# Design review: an antibody Fv against a YlxR domain-containing protein

An arginine stood at the center of the site on the target, a YlxR domain-containing protein from Bacillota. In the starting design, heavy-chain aromatic rings gathered around it and the light-chain backbone made hydrogen bonds to it. All structures and binding outcomes here were computed, and none was measured in an assay.

Target sequence: MKKIPMRMCVVTRERYPKMELLRIVKTSDGIVVDKTGKVNGHGCYIKRDIEVLNKARKNKILNRIFECDIDESIYEEIEKNID

Starting Fv: VH: EVQLVESGGGLVQPGGSLRLSCAASGFDFDFNFMNWVRQAPGKGLEWVGEIKTKLTSYTTHYAESVKGRFTISRDDSKNSLYLQMNSLKTEDTAVYYCARFGLESIGSSGVTWIFDPWGQGTTVTVSS VL: DIVMTQTPLSLSVTPGQPASISCKSSQSLLHEIGINFLNWVLQKPGQSPQRLIYEATRRDSGVPDRFSGSGSGTDFTLKISRVEAEDVGVYYCMQILEPATFGQGTKLEIK

In silico complex, binder last:
Amino acid sequence: MKKIPMRMCVVTRERYPKMELLRIVKTSDGIVVDKTGKVNGHGCYIKRDIEVLNKARKNKILNRIFECDIDESIYEEIEKNID
Amino acid sequence: EVQLVESGGGLVQPGGSLRLSCAASGFDFDFNFMNWVRQAPGKGLEWVGEIKTKLTSYTTHYAESVKGRFTISRDDSKNSLYLQMNSLKTEDTAVYYCARFGLESIGSSGVTWIFDPWGQGTTVTVSS
Amino acid sequence: DIVMTQTPLSLSVTPGQPASISCKSSQSLLHEIGINFLNWVLQKPGQSPQRLIYEATRRDSGVPDRFSGSGSGTDFTLKISRVEAEDVGVYYCMQILEPATFGQGTKLEIK
């Protein structure tokens, strides 16, 4: 029986099925939400949850991970992908 | 300023129960994960368990050695962490520390995951 | 669980001489996000543990620069360039990539 792929949310530090997470990746062209799982680069996972996103924004977790300021448009894009 | 104070330790017989408390102050308790770590006499540090925050409905995780016997809980309104210890064994004899795990600022532009501070510890002795 | 292995378990050092402690983990502590989730803590006699190094190489506030951390992935080292009397205690490496686990500890004594 195949295991369901699990990844850790960097905010909650709990593991979830990949489908419950958004992958955020820093590429040479900027930071993107990786909707396909195929974007090249180092990334992190955030649970599809508005309270989790708000925690990440307040605590500047993405700033630490990507070692740069995070444009508000990135948070807006992440928010659009939360169901 | 930032402070954790454990209490509730004591002498108990094998098979007995004991409840430890940890009072927190000087930081945003609700937004930090909390941990119990123990140290048997003359031995090293051993992680016991953790409790996360309301964000994950207070998810808990335990070391295999205590799973099913120990229960961690917290009361965010009282800035308090608890460890309920049941079916105690002699190998549970230790100093029990509480410790914070969360994000903290490092300078003007960064944060990091910290496992700090630790309380002073409370001693549990399980003996006939 | 991630197993942490420290060597040596005991050091006896003449004041002013260097000391070095090795820590190996059973799994890589280098997360996909580029951070090593490895801390070094010191427990002085009769005290609670206190953090020295975080993210494998970064000194905590107030830690003297004679302490340095190095390594990545599975192999980590804590060095004290010149040991002083106040450095006596037990040094632990600990991982925080998963629920925390600790090395066995290295007891540092002055001879």

Numbering is sequential along each chain and follows no antibody scheme. Binder residues are marked heavy-chain or light-chain, and unmarked residues belong to the target.

The arginine was R13, whose neighbors T12 and E14 faced CDR-H2. A largely helical stretch of the target, including K55, N59, I61 and R64, met loops from both chains. Each step made one edit to the incumbent, the best design up to that point, and was judged against it.

## The light-chain edge and the arginines

Step 1 made light-chain I33T in CDR-L1, where the isoleucine had rested against target C44 and I65. The edit was predicted to render the binder stickier toward the target, and it was carried forward. Threonine touched the same residues, so the contacts did not explain the gain. A smaller, more polar side chain may simply have suited this edge.

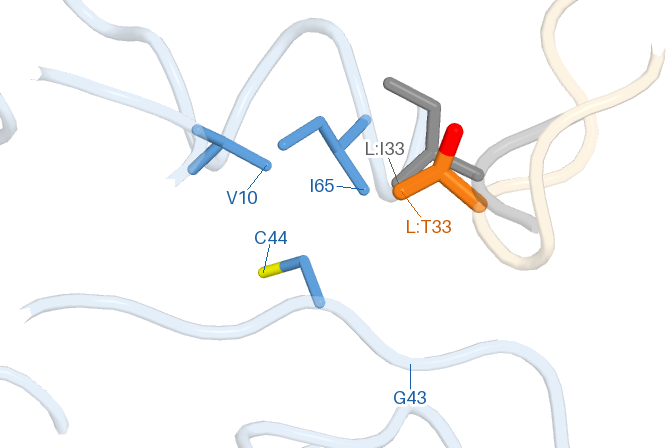
Light-chain I33T near target V10, G43, C44 and I65, with the old side chain in gray, the new one in orange and target residues in blue. Dashes in these pictures mark polar contacts in a single prediction; only those that persist from model to model count as bonds in the text.

Step 2 made heavy-chain W113F in CDR-H3, replacing a tryptophan that lay against target R13. Predicted binding after the edit was far weaker, and the incumbent stayed. The variant could not be placed reliably on the target. An indole offers arginine a broader face for cation–π interaction than a phenyl ring does, along with an NH donor, and either loss could have mattered.

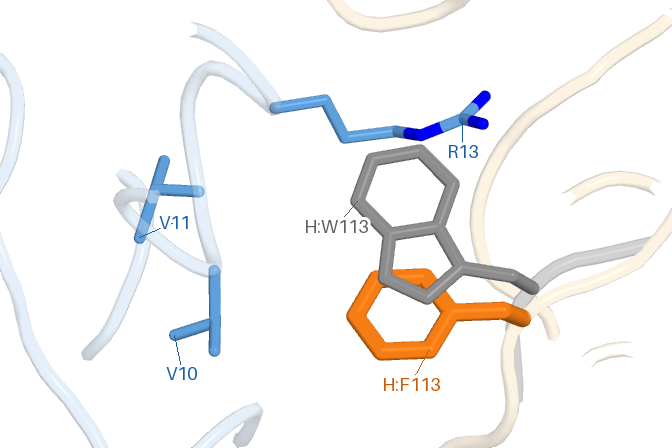
Heavy-chain W113F beside target V10, V11 and R13.

Step 3 made light-chain E55Q in CDR-L2, where the glutamate had formed a salt bridge with target R64. For this variant, computed affinity declined sharply. The glutamine found no lasting partner and the pose shifted. CDR-H1 gained polar contacts with R13, K55 and N59, while heavy-chain K52 lost its hydrogen bonds to the T12 and R13 backbone. The negative charge probably helped hold the Fv in register, especially with the positive light-chain R58 also close to R64.

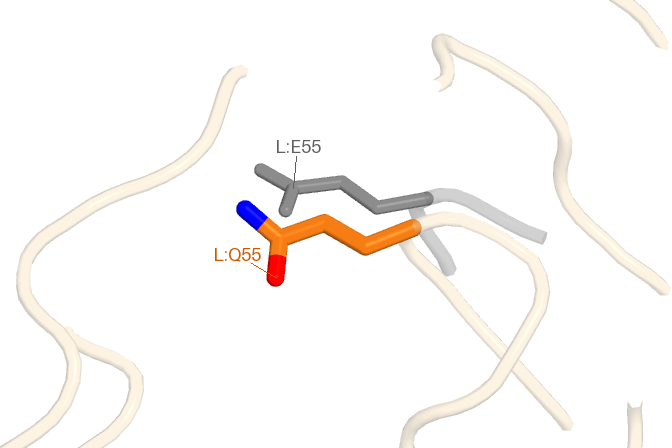
Light-chain E55Q, with the old binder laid onto the new pose and no target residue near enough to be drawn.

## CDR-H2 and the T12 loop

Step 4 made heavy-chain K52Y. The lysine had hydrogen-bonded to the backbone of target T12 and R13, lain along R13 and E14, and formed a salt bridge with E14. The incumbent was predicted to remain much the better binder. No dependable pose emerged for the variant, plausibly because a rigid, neutral ring could not reproduce what a flexible, charged donor had done.

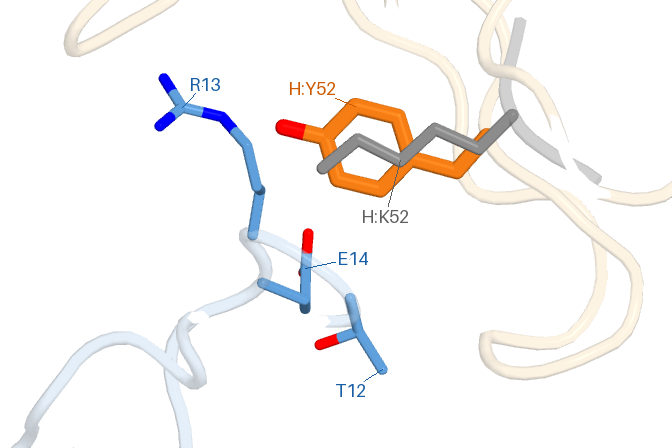
Heavy-chain K52Y with target T12, R13 and E14.

Step 5 made heavy-chain L55H, at a leucine that nestled against target T12, E51 and V52. In the model, this left the binder less sticky toward the target. Histidine kept only the T12 contact. Salt bridges appeared from heavy-chain D28 to K55 and from heavy-chain K54 to E51, but heavy-chain K52 lost its hydrogen bonds to the target backbone. Leucine's nonpolar branch seemed the better fit between the target's loop and helix.

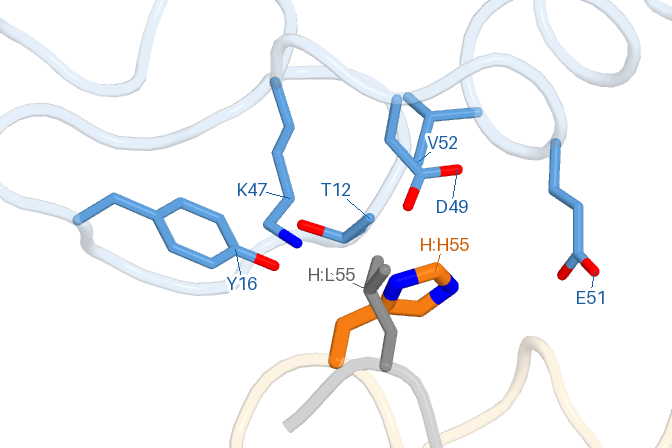
Heavy-chain L55H near target T12, Y16, E51 and V52, with the old binder laid onto the new pose.

## The rim around R64 and I65

Step 6 made light-chain T33H, exchanging the threonine that touched target C44 and I65. Modelled binding afterward was about the same, so threonine was retained. Histidine hydrogen-bonded to the H42 backbone and lay against H42, G43, I65 and F66. The wider footprint brought no clear advantage, perhaps because stripping water from the imidazole offset it.

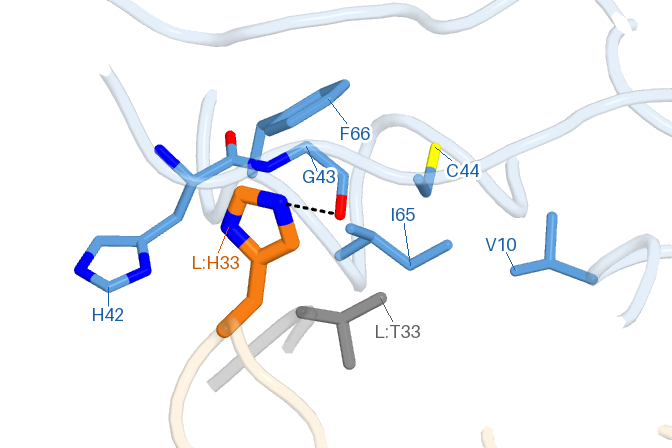
Light-chain T33H among target H42, G43, C44, I65 and F66.

Step 7 made heavy-chain S109Y in CDR-H3, where serine had only grazed target N63 and R64. Predicted affinity held roughly steady, and the edit was not kept. Tyrosine merely brushed N63 and E67, and light-chain I35 lost contact with R64. The position appeared too peripheral for a larger side chain to be buried usefully.

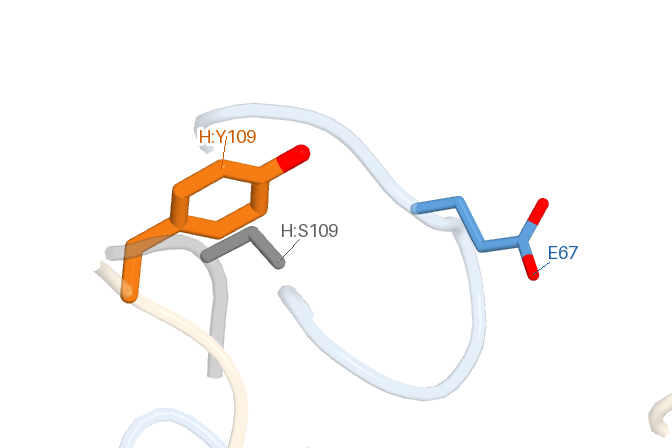
Heavy-chain S109Y near target E67.

Step 8 made heavy-chain I106Y, also in CDR-H3, at an isoleucine in marginal contact with target R64. The incumbent was computed to be the better binder. Tyrosine made no persistent contact with the target, and losing so light a touch hardly explained the result. The isoleucine may have helped shape the loop.

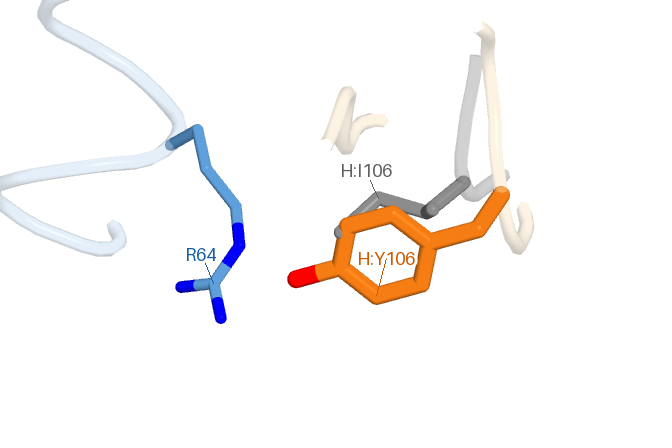
Heavy-chain I106Y near target R64.

Step 9 made heavy-chain I106F, at the same isoleucine on the fringe of R64. This edit was predicted to make the binder far less sticky. Phenylalanine likewise had no steady partner, and contacts changed well away from it. CDR-H1 picked up V11, K58 and N59, while heavy-chain K52 lost its hydrogen bond to T12 and heavy-chain T59 and H61 lost interactions with E14. Together, the two aromatic variants suggested that a ring here disturbed how CDR-H3 seated the Fv.

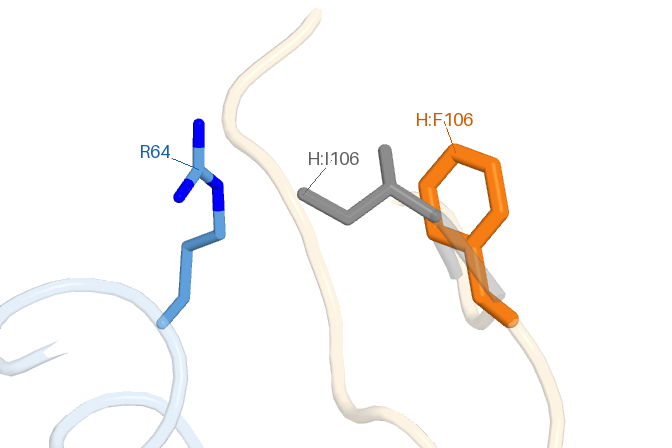
Heavy-chain I106F near target R64.

## The T12–R13–E14 segment

Step 10 made heavy-chain F33Y in CDR-H1, adding a hydroxyl to a ring that sat against target R13. Binding after the edit was expected to be much weaker, and the complex had no trustworthy arrangement. The likeliest reading was that the hydroxyl found neither room nor a hydrogen-bond partner.

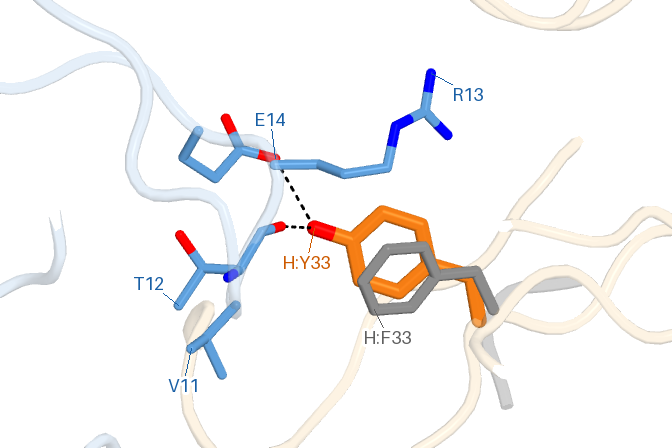
Heavy-chain F33Y with target V11, T12, R13 and E14.

Step 11 made heavy-chain K52R, at the lysine that joined the T12 and R13 backbone to the E14 carboxylate. The variant's predicted affinity declined. Arginine reproduced the lysine's contacts, while heavy-chain T56 gained E14 and light-chain T33 lost C44. These small changes gave no clear explanation, though the bulkier guanidinium may have fitted less comfortably than lysine's compact tip.

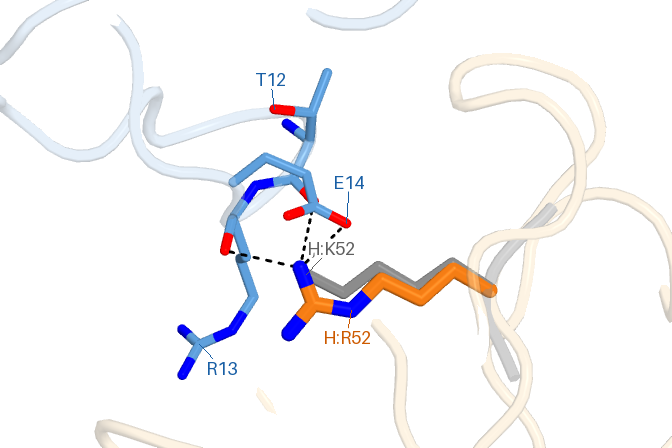
Heavy-chain K52R with target T12, R13 and E14.

Step 12 made heavy-chain F101W in CDR-H3, at another ring bordering target R13. The incumbent remained the better predicted binder by a wide margin. Tryptophan still touched R13, but heavy-chain K52 lost its hydrogen bonds to the target backbone and heavy-chain T59 left E14. New salt bridges from CDR-H1 to K55 and K58 did not compensate. The larger ring probably pushed the target out of its seat against CDR-H2.

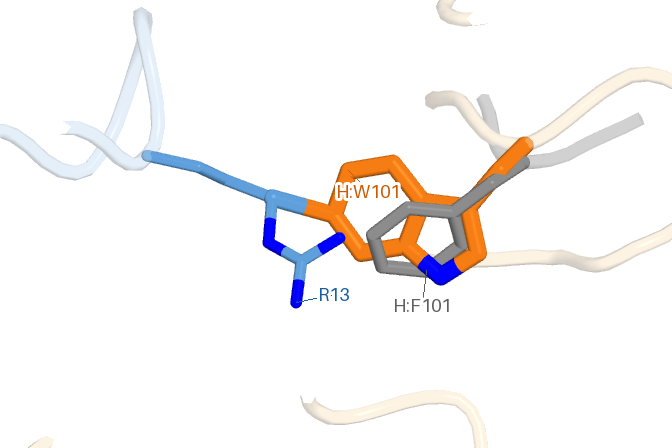
Heavy-chain F101W beside target R13.

Step 13 made heavy-chain T59N in CDR-H2, where threonine had leaned on target E14. The modelled binder came out about as sticky as before, and the incumbent stayed. Asparagine preserved the contact and added a hydrogen bond to E14, which may have done little more than replace one to water.

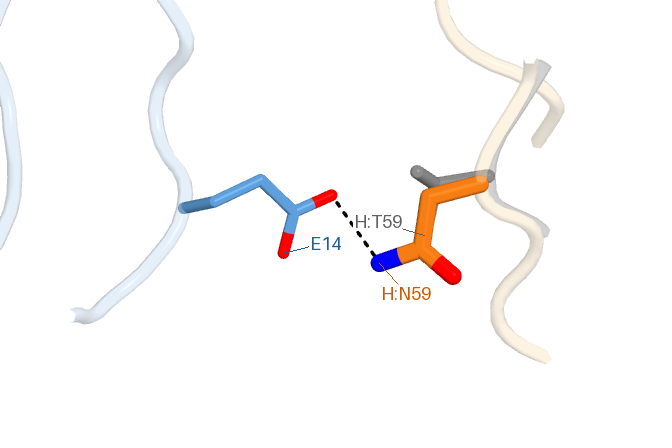
Heavy-chain T59N beside target E14.

Step 14 made heavy-chain T56H in the same loop, at a threonine that touched target T12. Computed binding afterward was far weaker. The pose was too uncertain for new contacts to be read, but an imidazole may have been too large for the space beside T12.

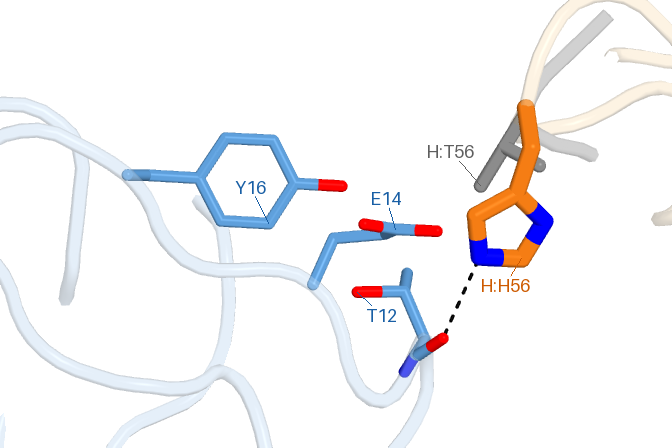
Heavy-chain T56H near target T12, E14 and Y16.

## The helical flank and the adjoining CDR-H2 contacts

Step 15 made heavy-chain V111S in CDR-H3, where the incumbent's valine lay against target N59 and I61. Predicted affinity improved, and the variant became the incumbent. Serine stayed against N59 and hydrogen-bonded to its backbone. Heavy-chain W113 also reached V11, and the backbone of light-chain T33 gained a hydrogen bond to H42. A small hydroxyl-bearing side chain apparently satisfied a polar backbone group and may have let the neighboring loops settle closer.

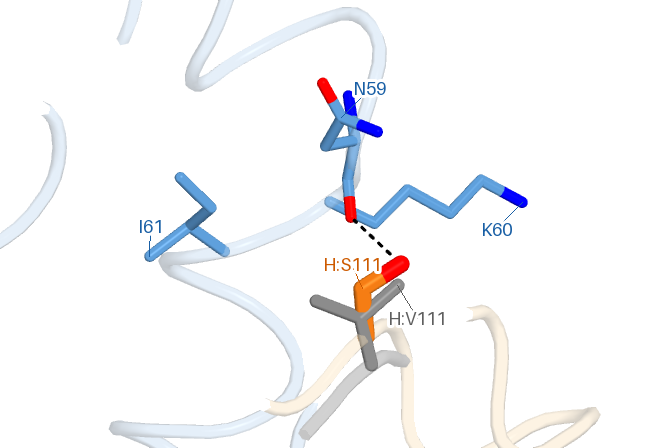
Heavy-chain V111S with target N59, K60 and I61.

Step 16 made heavy-chain L55H on this new incumbent, in which leucine still touched target T12, E51 and V52. The incumbent was predicted to be by far the better binder. Histidine again reached only T12. Heavy-chain D28 gained a salt bridge to K55, but the backbone of heavy-chain F31 lost its hydrogen bond to K55, and heavy-chain F33 and K52 lost interactions with T12. In both backgrounds, giving up the contact with E51 and V52 seemed to unsettle the surrounding interface.

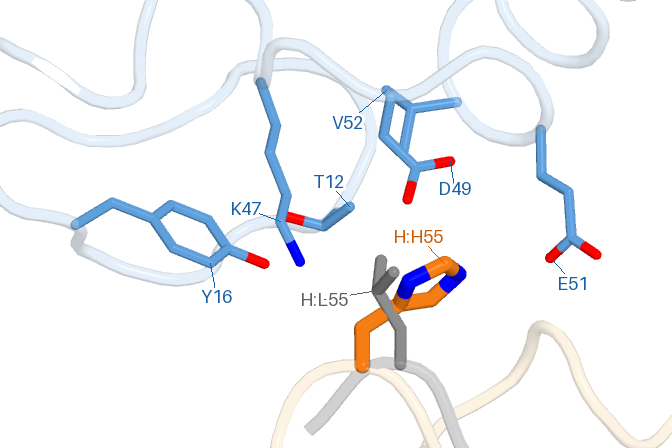
Heavy-chain L55H near target T12, Y16, E51 and V52, with the old binder overlaid on the new pose.

Step 17 made heavy-chain F31E in CDR-H1, where phenylalanine had engaged target K55 only through a backbone hydrogen bond. The edit rendered the modelled binder stickier toward the target and was carried forward. Glutamate kept that bond and added a salt bridge to K55, while heavy-chain S111 lost its packing against N59 but stayed hydrogen-bonded. The gain most likely came from placing a complementary charge where the backbone was already anchored.

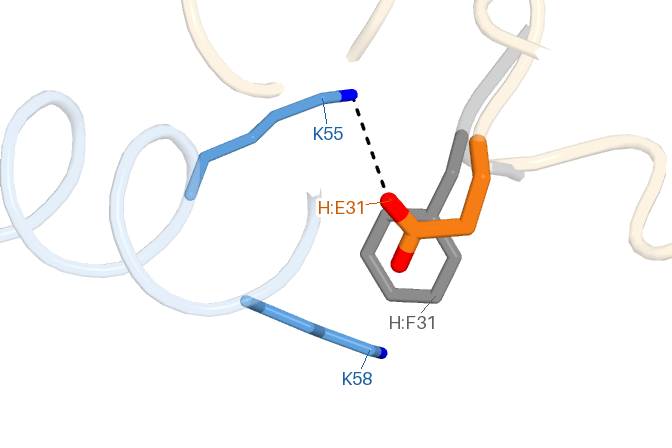
Heavy-chain F31E near target K55 and K58.

Step 18 made heavy-chain K52Y on the updated incumbent, whose lysine still held the T12 and R13 backbone and paired with E14. Predicted binding after the edit was weaker, and lysine was retained. Unlike in step 4, a pose could be read, with tyrosine touching only E14. Heavy-chain T56 and T59 gained interactions with E14, whereas heavy-chain H61 lost its hydrogen bond there and heavy-chain F33 left T12. Packing apparently could not replace lysine's charge and hydrogen bonds.

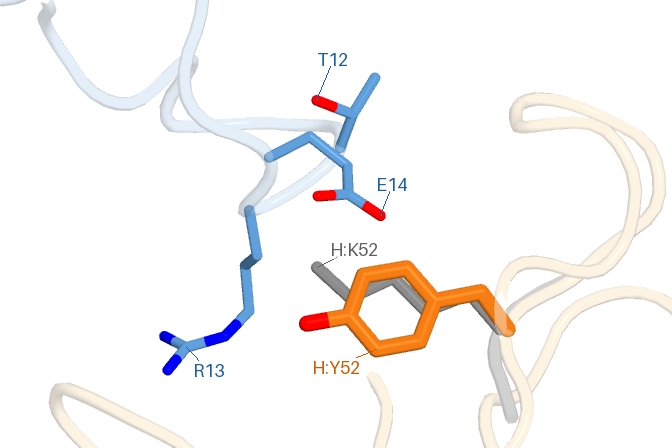
Heavy-chain K52Y beside target T12, R13 and E14.

## The whole interface

The best design overall carried light-chain I33T, heavy-chain V111S and heavy-chain F31E. It was predicted to bind far better than the start, and its interface was modelled with confidence.

Final Fv: VH: EVQLVESGGGLVQPGGSLRLSCAASGFDFDENFMNWVRQAPGKGLEWVGEIKTKLTSYTTHYAESVKGRFTISRDDSKNSLYLQMNSLKTEDTAVYYCARFGLESIGSSGSTWIFDPWGQGTTVTVSS VL: DIVMTQTPLSLSVTPGQPASISCKSSQSLLHETGINFLNWVLQKPGQSPQRLIYEATRRDSGVPDRFSGSGSGTDFTLKISRVEAEDVGVYYCMQILEPATFGQGTKLEIK

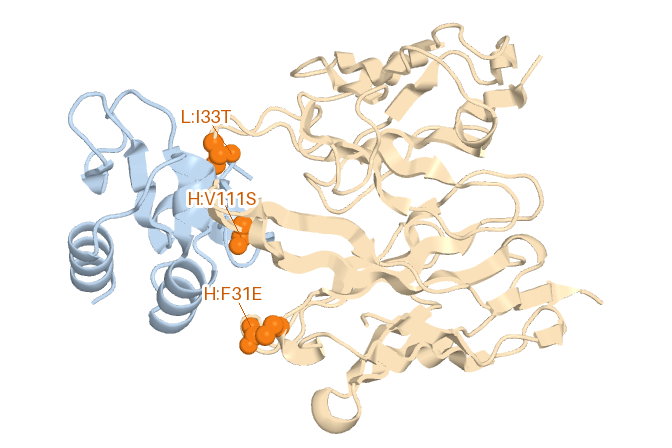
The whole final complex, with the target in pale blue, the binder in pale orange and side chains that differ from the start as orange spheres.

The predictions favored a closely fitted center. Target R13 was best served by heavy-chain F33, F101 and W113, and adding a hydroxyl, enlarging the ring or shrinking it, respectively, carried a large predicted cost. Heavy-chain position 52 called for lysine to join the target backbone and E14, with even arginine falling short. Beside T12, nonpolar heavy-chain L55 and small heavy-chain T56 were both preferred to histidine.

Around that center, the predictions favored acids facing the target's basic residues, with light-chain E55 at R64 and heavy-chain E31 at K55. They also favored small polar side chains at heavy-chain S111 and light-chain T33, although histidine did about as well at the latter. Heavy-chain positions 59 and 109 tolerated the edits tried without benefiting. The changes to avoid were aromatic rings at heavy-chain position 106 and any edit that won outlying salt bridges while loosening the modelled hold on T12, R13 and E14.